# Designing a minibinder against TsaB

The target is bacterial TsaB, the tRNA (adenosine(37)-N6)-threonylcarbamoyltransferase complex dimerization subunit type 1.

Target sequence: MMRILAIETATWLASVAVADGERIVAERDQLTQGRHAAVLLPAIRDVLGSAGLTVRDLDLIGVSVGPGSFTGLRVGLSVAKTLGYAAGIRVVGVPTLEALAYAAPNDSASIVAALDARKGELYAAAFRREGGALRMVLEEQLVEAPVLLGKLPRPCTIIGDATETYGNWFREQLGSRVTVLPFPEWGPRARIVAQLAAARAQESESMPDEPRYLRPPEAQVHRAKVA

Starting binder sequence: SDEEEAEYLFELKLEFEEELSEIVEDNEEYRDLGKEAVDFLLEEFGDEFGDDDDDDDDGELSPREIFEIVLQVYREFFR

All structures and binding effects described here are computed predictions rather than measurements.

## 1. A37->Y and F40->M

In binder helix 2, A37 rests against target Y85, and F40 against target K81 and Y85. Relative to the running best, here the starting design, predicted binding stays about the same, so neither mutation is kept.

Y37 reaches target K81, T82 and Y85 and hydrogen bonds to T82, while M40 touches only Y85. Binder L33 and L41 lose their contacts, so gains and losses may cancel.

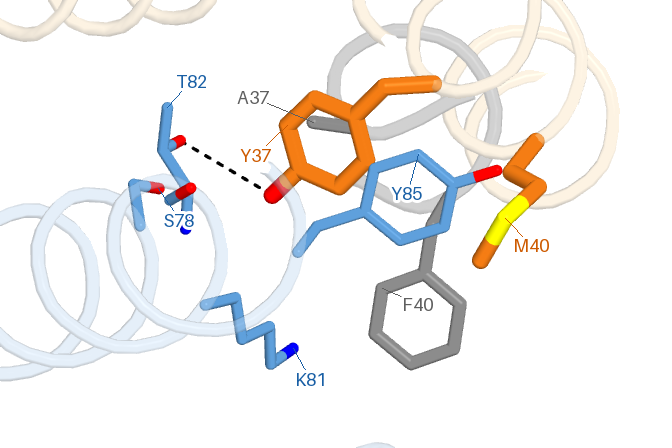
A37->Y and F40->M, with old side chains in gray, new ones in orange, and target S78, K81, T82 and Y85 in blue. Here and below, any dashes link polar atoms that lie close in one sampled model; the discussion ignores those that don't recur across predictions.

## 2. V38->L

Binder V38, in helix 2, has no lasting contact with the target. The V38->L variant is predicted to bind more tightly than the running best, and replaces it.

L38 makes no lasting contact either, and salt bridges to target K81 and R118 disappear, so the contacts do not explain the gain. Leucine suits a helix better than beta-branched valine and may steady the binder's fold.

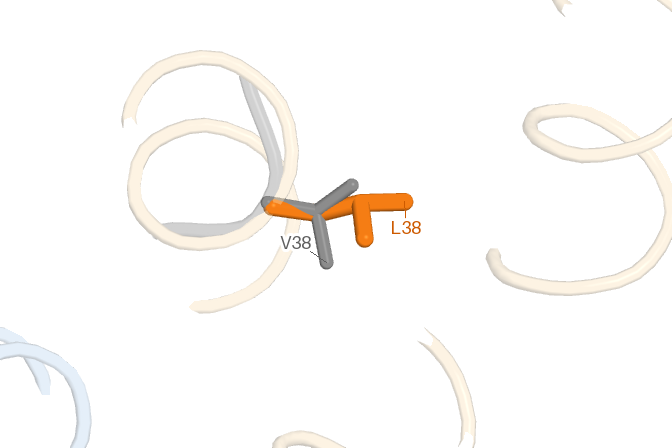
V38->L, with no target residue near enough to show.

## 3. A37->V and L61->I

Binder A37 touches target Y85, while L61, in the loop before helix 3, lies against target R74 and V75. When both mutations are applied, binding is expected to weaken, and they are dropped.

V37 adds target T82, but binder V70 loses that same contact, and I61 gives up target V75. Both new residues branch close to the backbone, and either could disturb the fit.

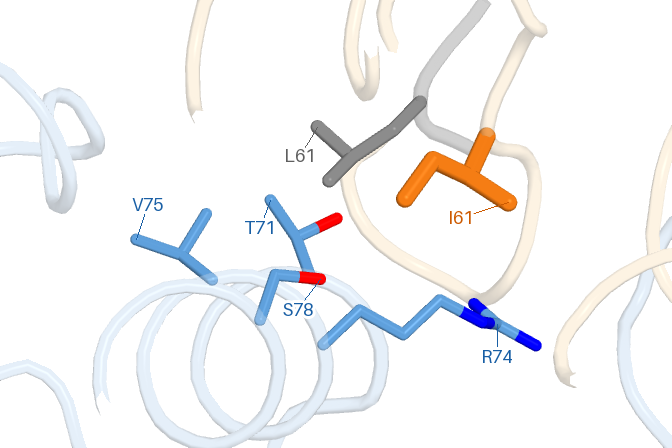
L61->I beside target T71, R74, V75 and S78.

## 4. V73->Y and E76->Q

In binder helix 3, V73 nestles among target L41, V79, T82 and L83, and E76 forms a salt bridge with target R45. This pair pushes predicted binding sharply downward and is not kept.

The variant cannot be placed reliably, so its contacts are unknown. Tyrosine may overfill a hydrophobic site that fits valine, and glutamine lacks the charge that complements arginine.

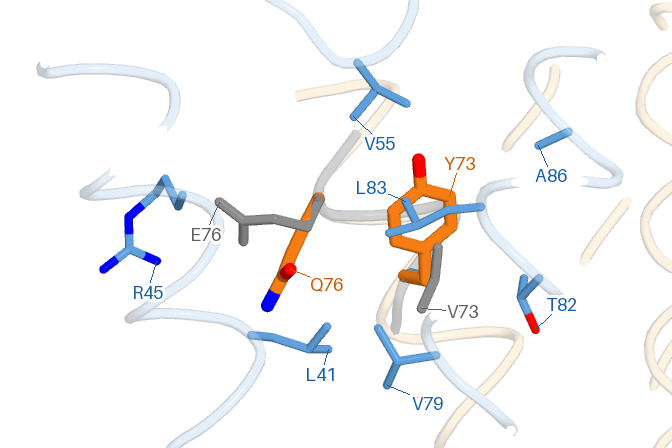
V73->Y and E76->Q overlaid on the earlier pose, near target L41, R45, V79, T82 and L83.

## 5. L41->A and F78->V

Binder L41, in helix 2, meets target S78 and K81. Binder F78, just past helix 3, covers target V55, L83, A86 and A87. Relative to the running best, predicted binding deteriorates greatly, and the pair is discarded.

A41 only grazes target S78, and V78 only brushes target R56 and A86. Lost nonpolar packing is the likely cost, though the share of each mutation is unknown.

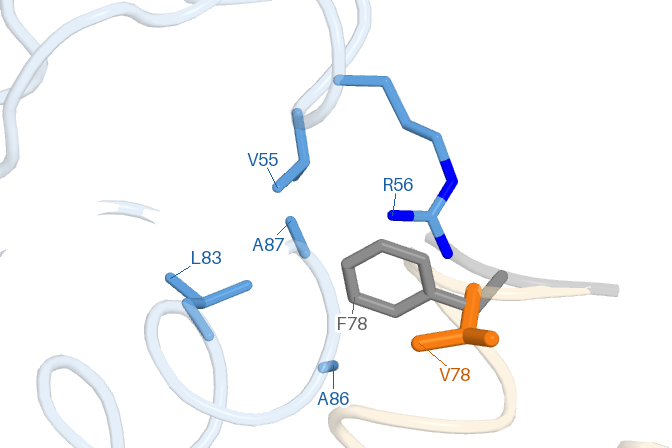
F78->V with target V55, R56, L83, A86 and A87.

## 6. Y30->F and F77->N

Binder Y30, in helix 2, hydrogen bonds to target R56. Binder F77, in helix 3, sits among target I44, R45, L48, V55 and L83. The variant is modelled to bind far less tightly than the running best, which stands.

No dependable bound arrangement emerges. F30 lacks the hydrogen-bonding hydroxyl, and N77 offers a small polar amide to a largely hydrophobic pocket. Either change could matter.

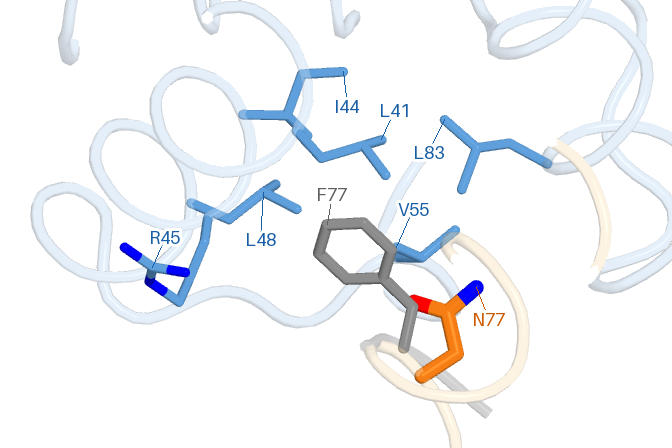
F77->N superimposed on the earlier pose, among target L41, I44, R45, L48, V55 and L83.

## 7. L41->N

Binder L41 lies against target S78 and K81. When L41->N is applied, binding is expected to weaken, so leucine stays.

N41 hydrogen bonds to target S78 and T82 but no longer touches K81. An amide must shed water to form such bonds, so they probably do not repay the loss of leucine's packing.

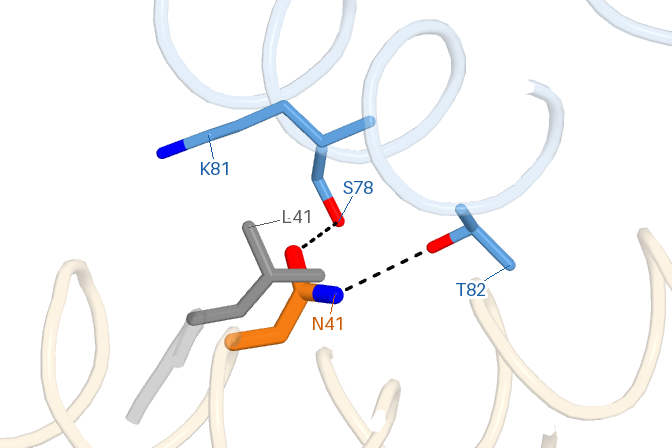
L41->N next to target S78, K81 and T82.

## 8. I69->N and E76->W

In binder helix 3, I69 contacts target V75 and S78, and E76 pairs with target R45. Together the mutations push computed binding steeply downward, and both are set aside.

The binder's position becomes uncertain. Plausibly, asparagine is too polar for the surface around target V75, or tryptophan adds awkward bulk while removing a salt bridge.

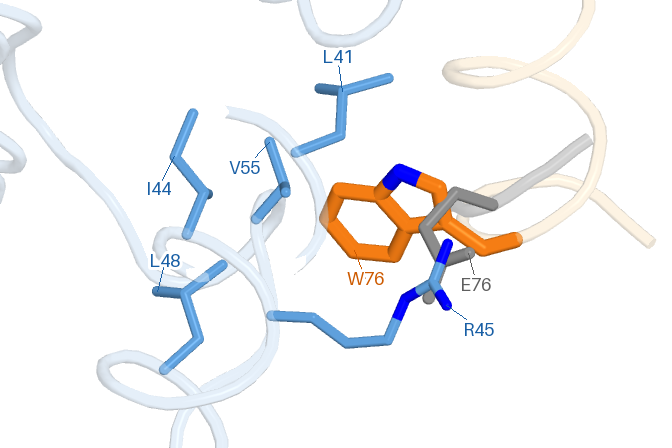
E76->W with target L41, I44, R45, L48 and V55.

## 9. F77->A

Binder F77 fills the pocket lined by target I44, R45, L48, V55 and L83. Relative to the running best, predicted binding deteriorates severely, so phenylalanine is retained.

There is no trustworthy complex to inspect, but here a single mutation accounts for the loss. Like asparagine in variant 6, alanine lacks the large hydrophobic ring, which suggests that this ring anchors the binder.

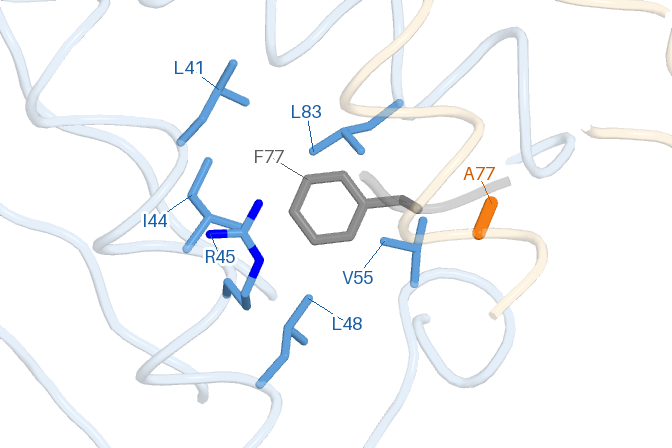
F77->A among target L41, I44, R45, L48, V55 and L83.

## 10. F45->D and Q72->F

Binder F45, in helix 2, leans on target R74, while binder Q72, in helix 3, just skims target L41. The variant is predicted to bind much less tightly than the running best and is dropped.

Its placement on the target is unresolved. Aspartate could in principle pair with arginine, but it lacks the ring's flat packing surface and suits helices poorly. A cost from F72 cannot be excluded.

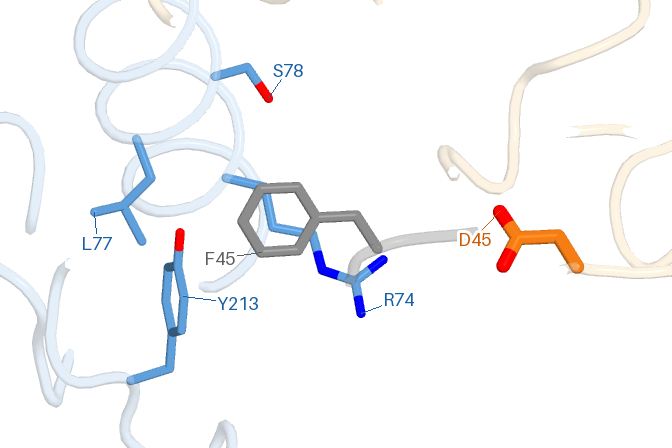
F45->D laid over the earlier pose, near target R74, L77, S78 and Y213.

## 11. K35->R and G59->N

Binder K35, in helix 2, has no persistent target contact, and the backbone of binder loop residue G59 hydrogen bonds to target T71. When both mutations are applied, binding is expected to strengthen. They join V38->L in the new running best.

R35 still has no stable partner on the target, N59 keeps the backbone bond, and binder L33 regains target A86. These small differences explain little. The mutations may favor the bound shape of the helix or loop, but neither can be credited alone.

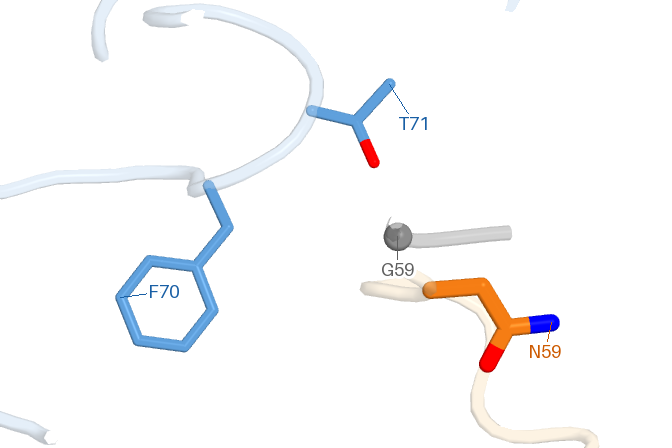
G59->N beside target F70 and T71.

## 12. L41->V and L61->I

Binder L41 touches target S78 and K81, and binder L61 touches target R74 and V75. These mutations push predicted binding far downward and are not carried forward.

The binder shifts on the target. V41 loses steady contact, I61 trades target V75 for T71, and binder I69 and V70 part from target S78 and T82, respectively. Both positions remain hydrophobic, which points to side-chain shape as the likely problem.

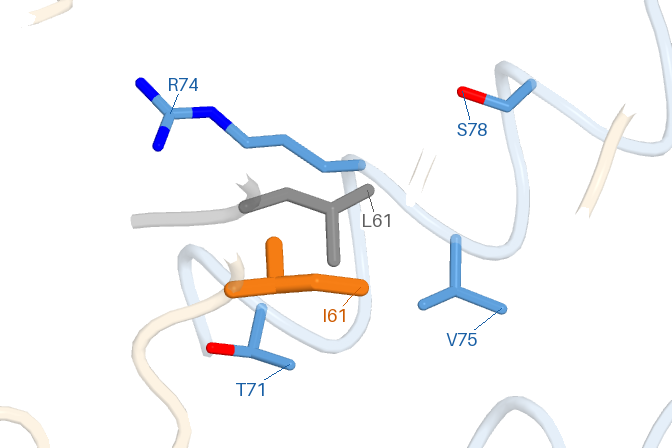
L61->I with target T71, R74, V75 and S78.

## 13. L33->M and Y74->F

Binder L33, in helix 2, rests on target Y85 and A86, and binder Y74, in helix 3, on target T82 and A86. Relative to the running best, modelled binding deteriorates greatly, so the pair is rejected.

M33 and F74 each retain only target A86. Methionine's flexibility or the missing tyrosine hydroxyl may loosen this region, although the contacts scarcely account for so large a drop.

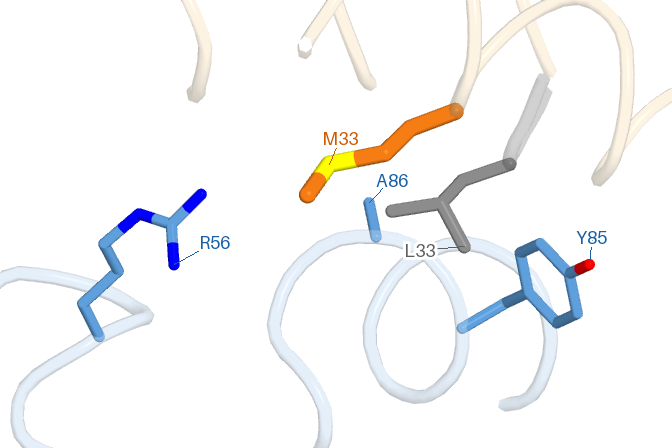
L33->M near target R56, Y85 and A86.

## 14. A37->V

Binder A37 presents its methyl group to target Y85. The A37->V variant is computed to bind less tightly than the running best, so alanine remains.

V37 reaches target K81, T82 and Y85, but binder L33, F40 and V70 lose target A86, Y85 and T82, respectively. Size alone is an unlikely cause, since tyrosine is tolerated alongside F40->M in variant 1. Valine's beta branch may strain the helix or displace its neighbors, which also fits variant 3.

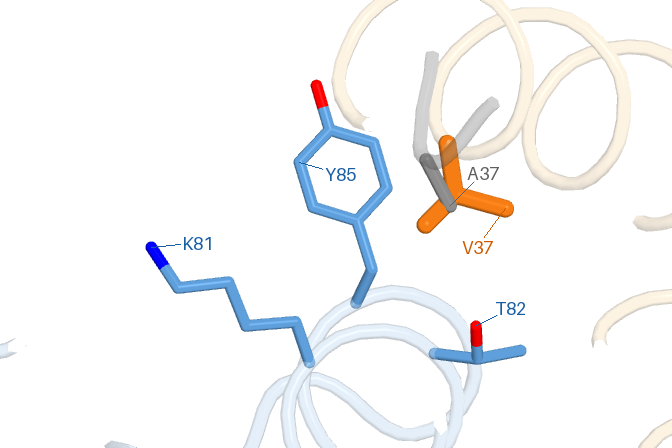
A37->V facing target K81, T82 and Y85.

## 15. R31->E and N59->G

Binder R31, in helix 2, makes no sustained target contact, and binder N59 bonds through its backbone to target T71. When this pair is applied, binding is predicted to weaken, and the running best stands.

E31 has no sustained contact either, and the backbone of G59 bonds to target R74 instead. The result is consistent with a useful role for asparagine, but the charge reversal at binder position 31 could equally be responsible.

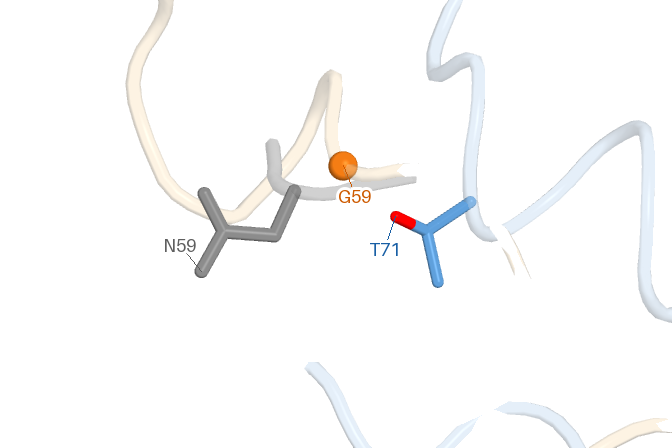
N59->G alongside target T71.

## 16. L41->V

Binder L41 spans target S78 and K81. On its own, L41->V pushes predicted binding sharply downward, and it is not kept.

V41 has no steady hold on the target, and binder I69 loses target S78, as in variant 12. This mutation could therefore suffice to explain that earlier drop. Together with the alanine and asparagine variants, it suggests that the site needs leucine's reach and nonpolar surface.

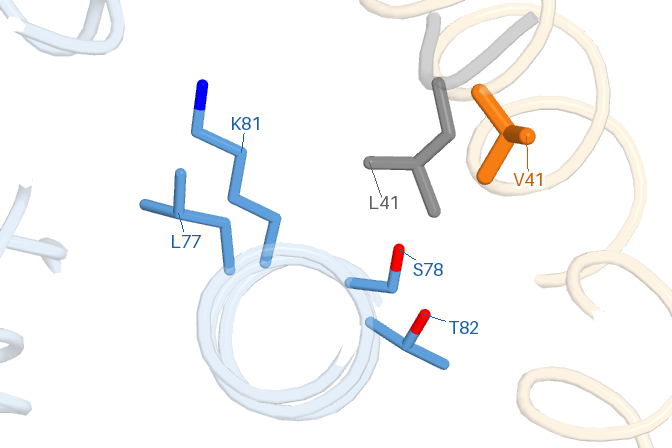
L41->V with target L77, S78, K81 and T82.

## The overall best and what TsaB wants from a binder

The overall best is variant 11, which carries K35->R, V38->L and G59->N. It is predicted to bind better than the starting design, with a confidently modelled interface.

Final binder sequence: SDEEEAEYLFELKLEFEEELSEIVEDNEEYRDLGREALDFLLEEFGDEFGDDDDDDDDNELSPREIFEIVLQVYREFFR

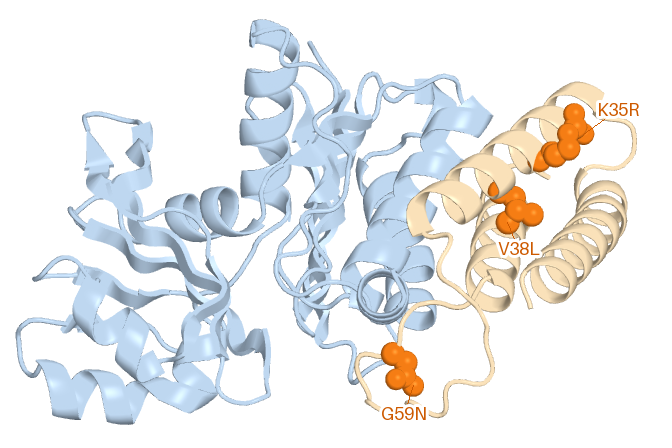
The final complex, with the target in pale blue, the binder in pale orange and the mutated side chains as orange spheres.

The predictions favor a closely fitted hydrophobic face on binder helix 3. The clearest need is a large nonpolar ring at F77, against target I44, V55 and L83. Paired mutations also support keeping aliphatic I69, compact V73, aromatic Y74 and F78, and acidic E76 opposite target R45.

On binder helix 2, they favor leucine at 41, reaching target S78 and K81, and alanine over valine at 37, beside target Y85. With less certainty, they support binder Y30 at target R56, L33 at target Y85 and A86, and F45 and loop residue L61 at target R74.

The predicted gains leave these residues in place and come from changes at positions with no steady contact or only a backbone bond. The changes to avoid are shrinking the hydrophobic anchors, making them polar, and putting valine at binder position 37 or 41. Added polar contacts are no guarantee of improvement, since the salt bridge from binder E44 to target K81 returns in several variants predicted to bind less well.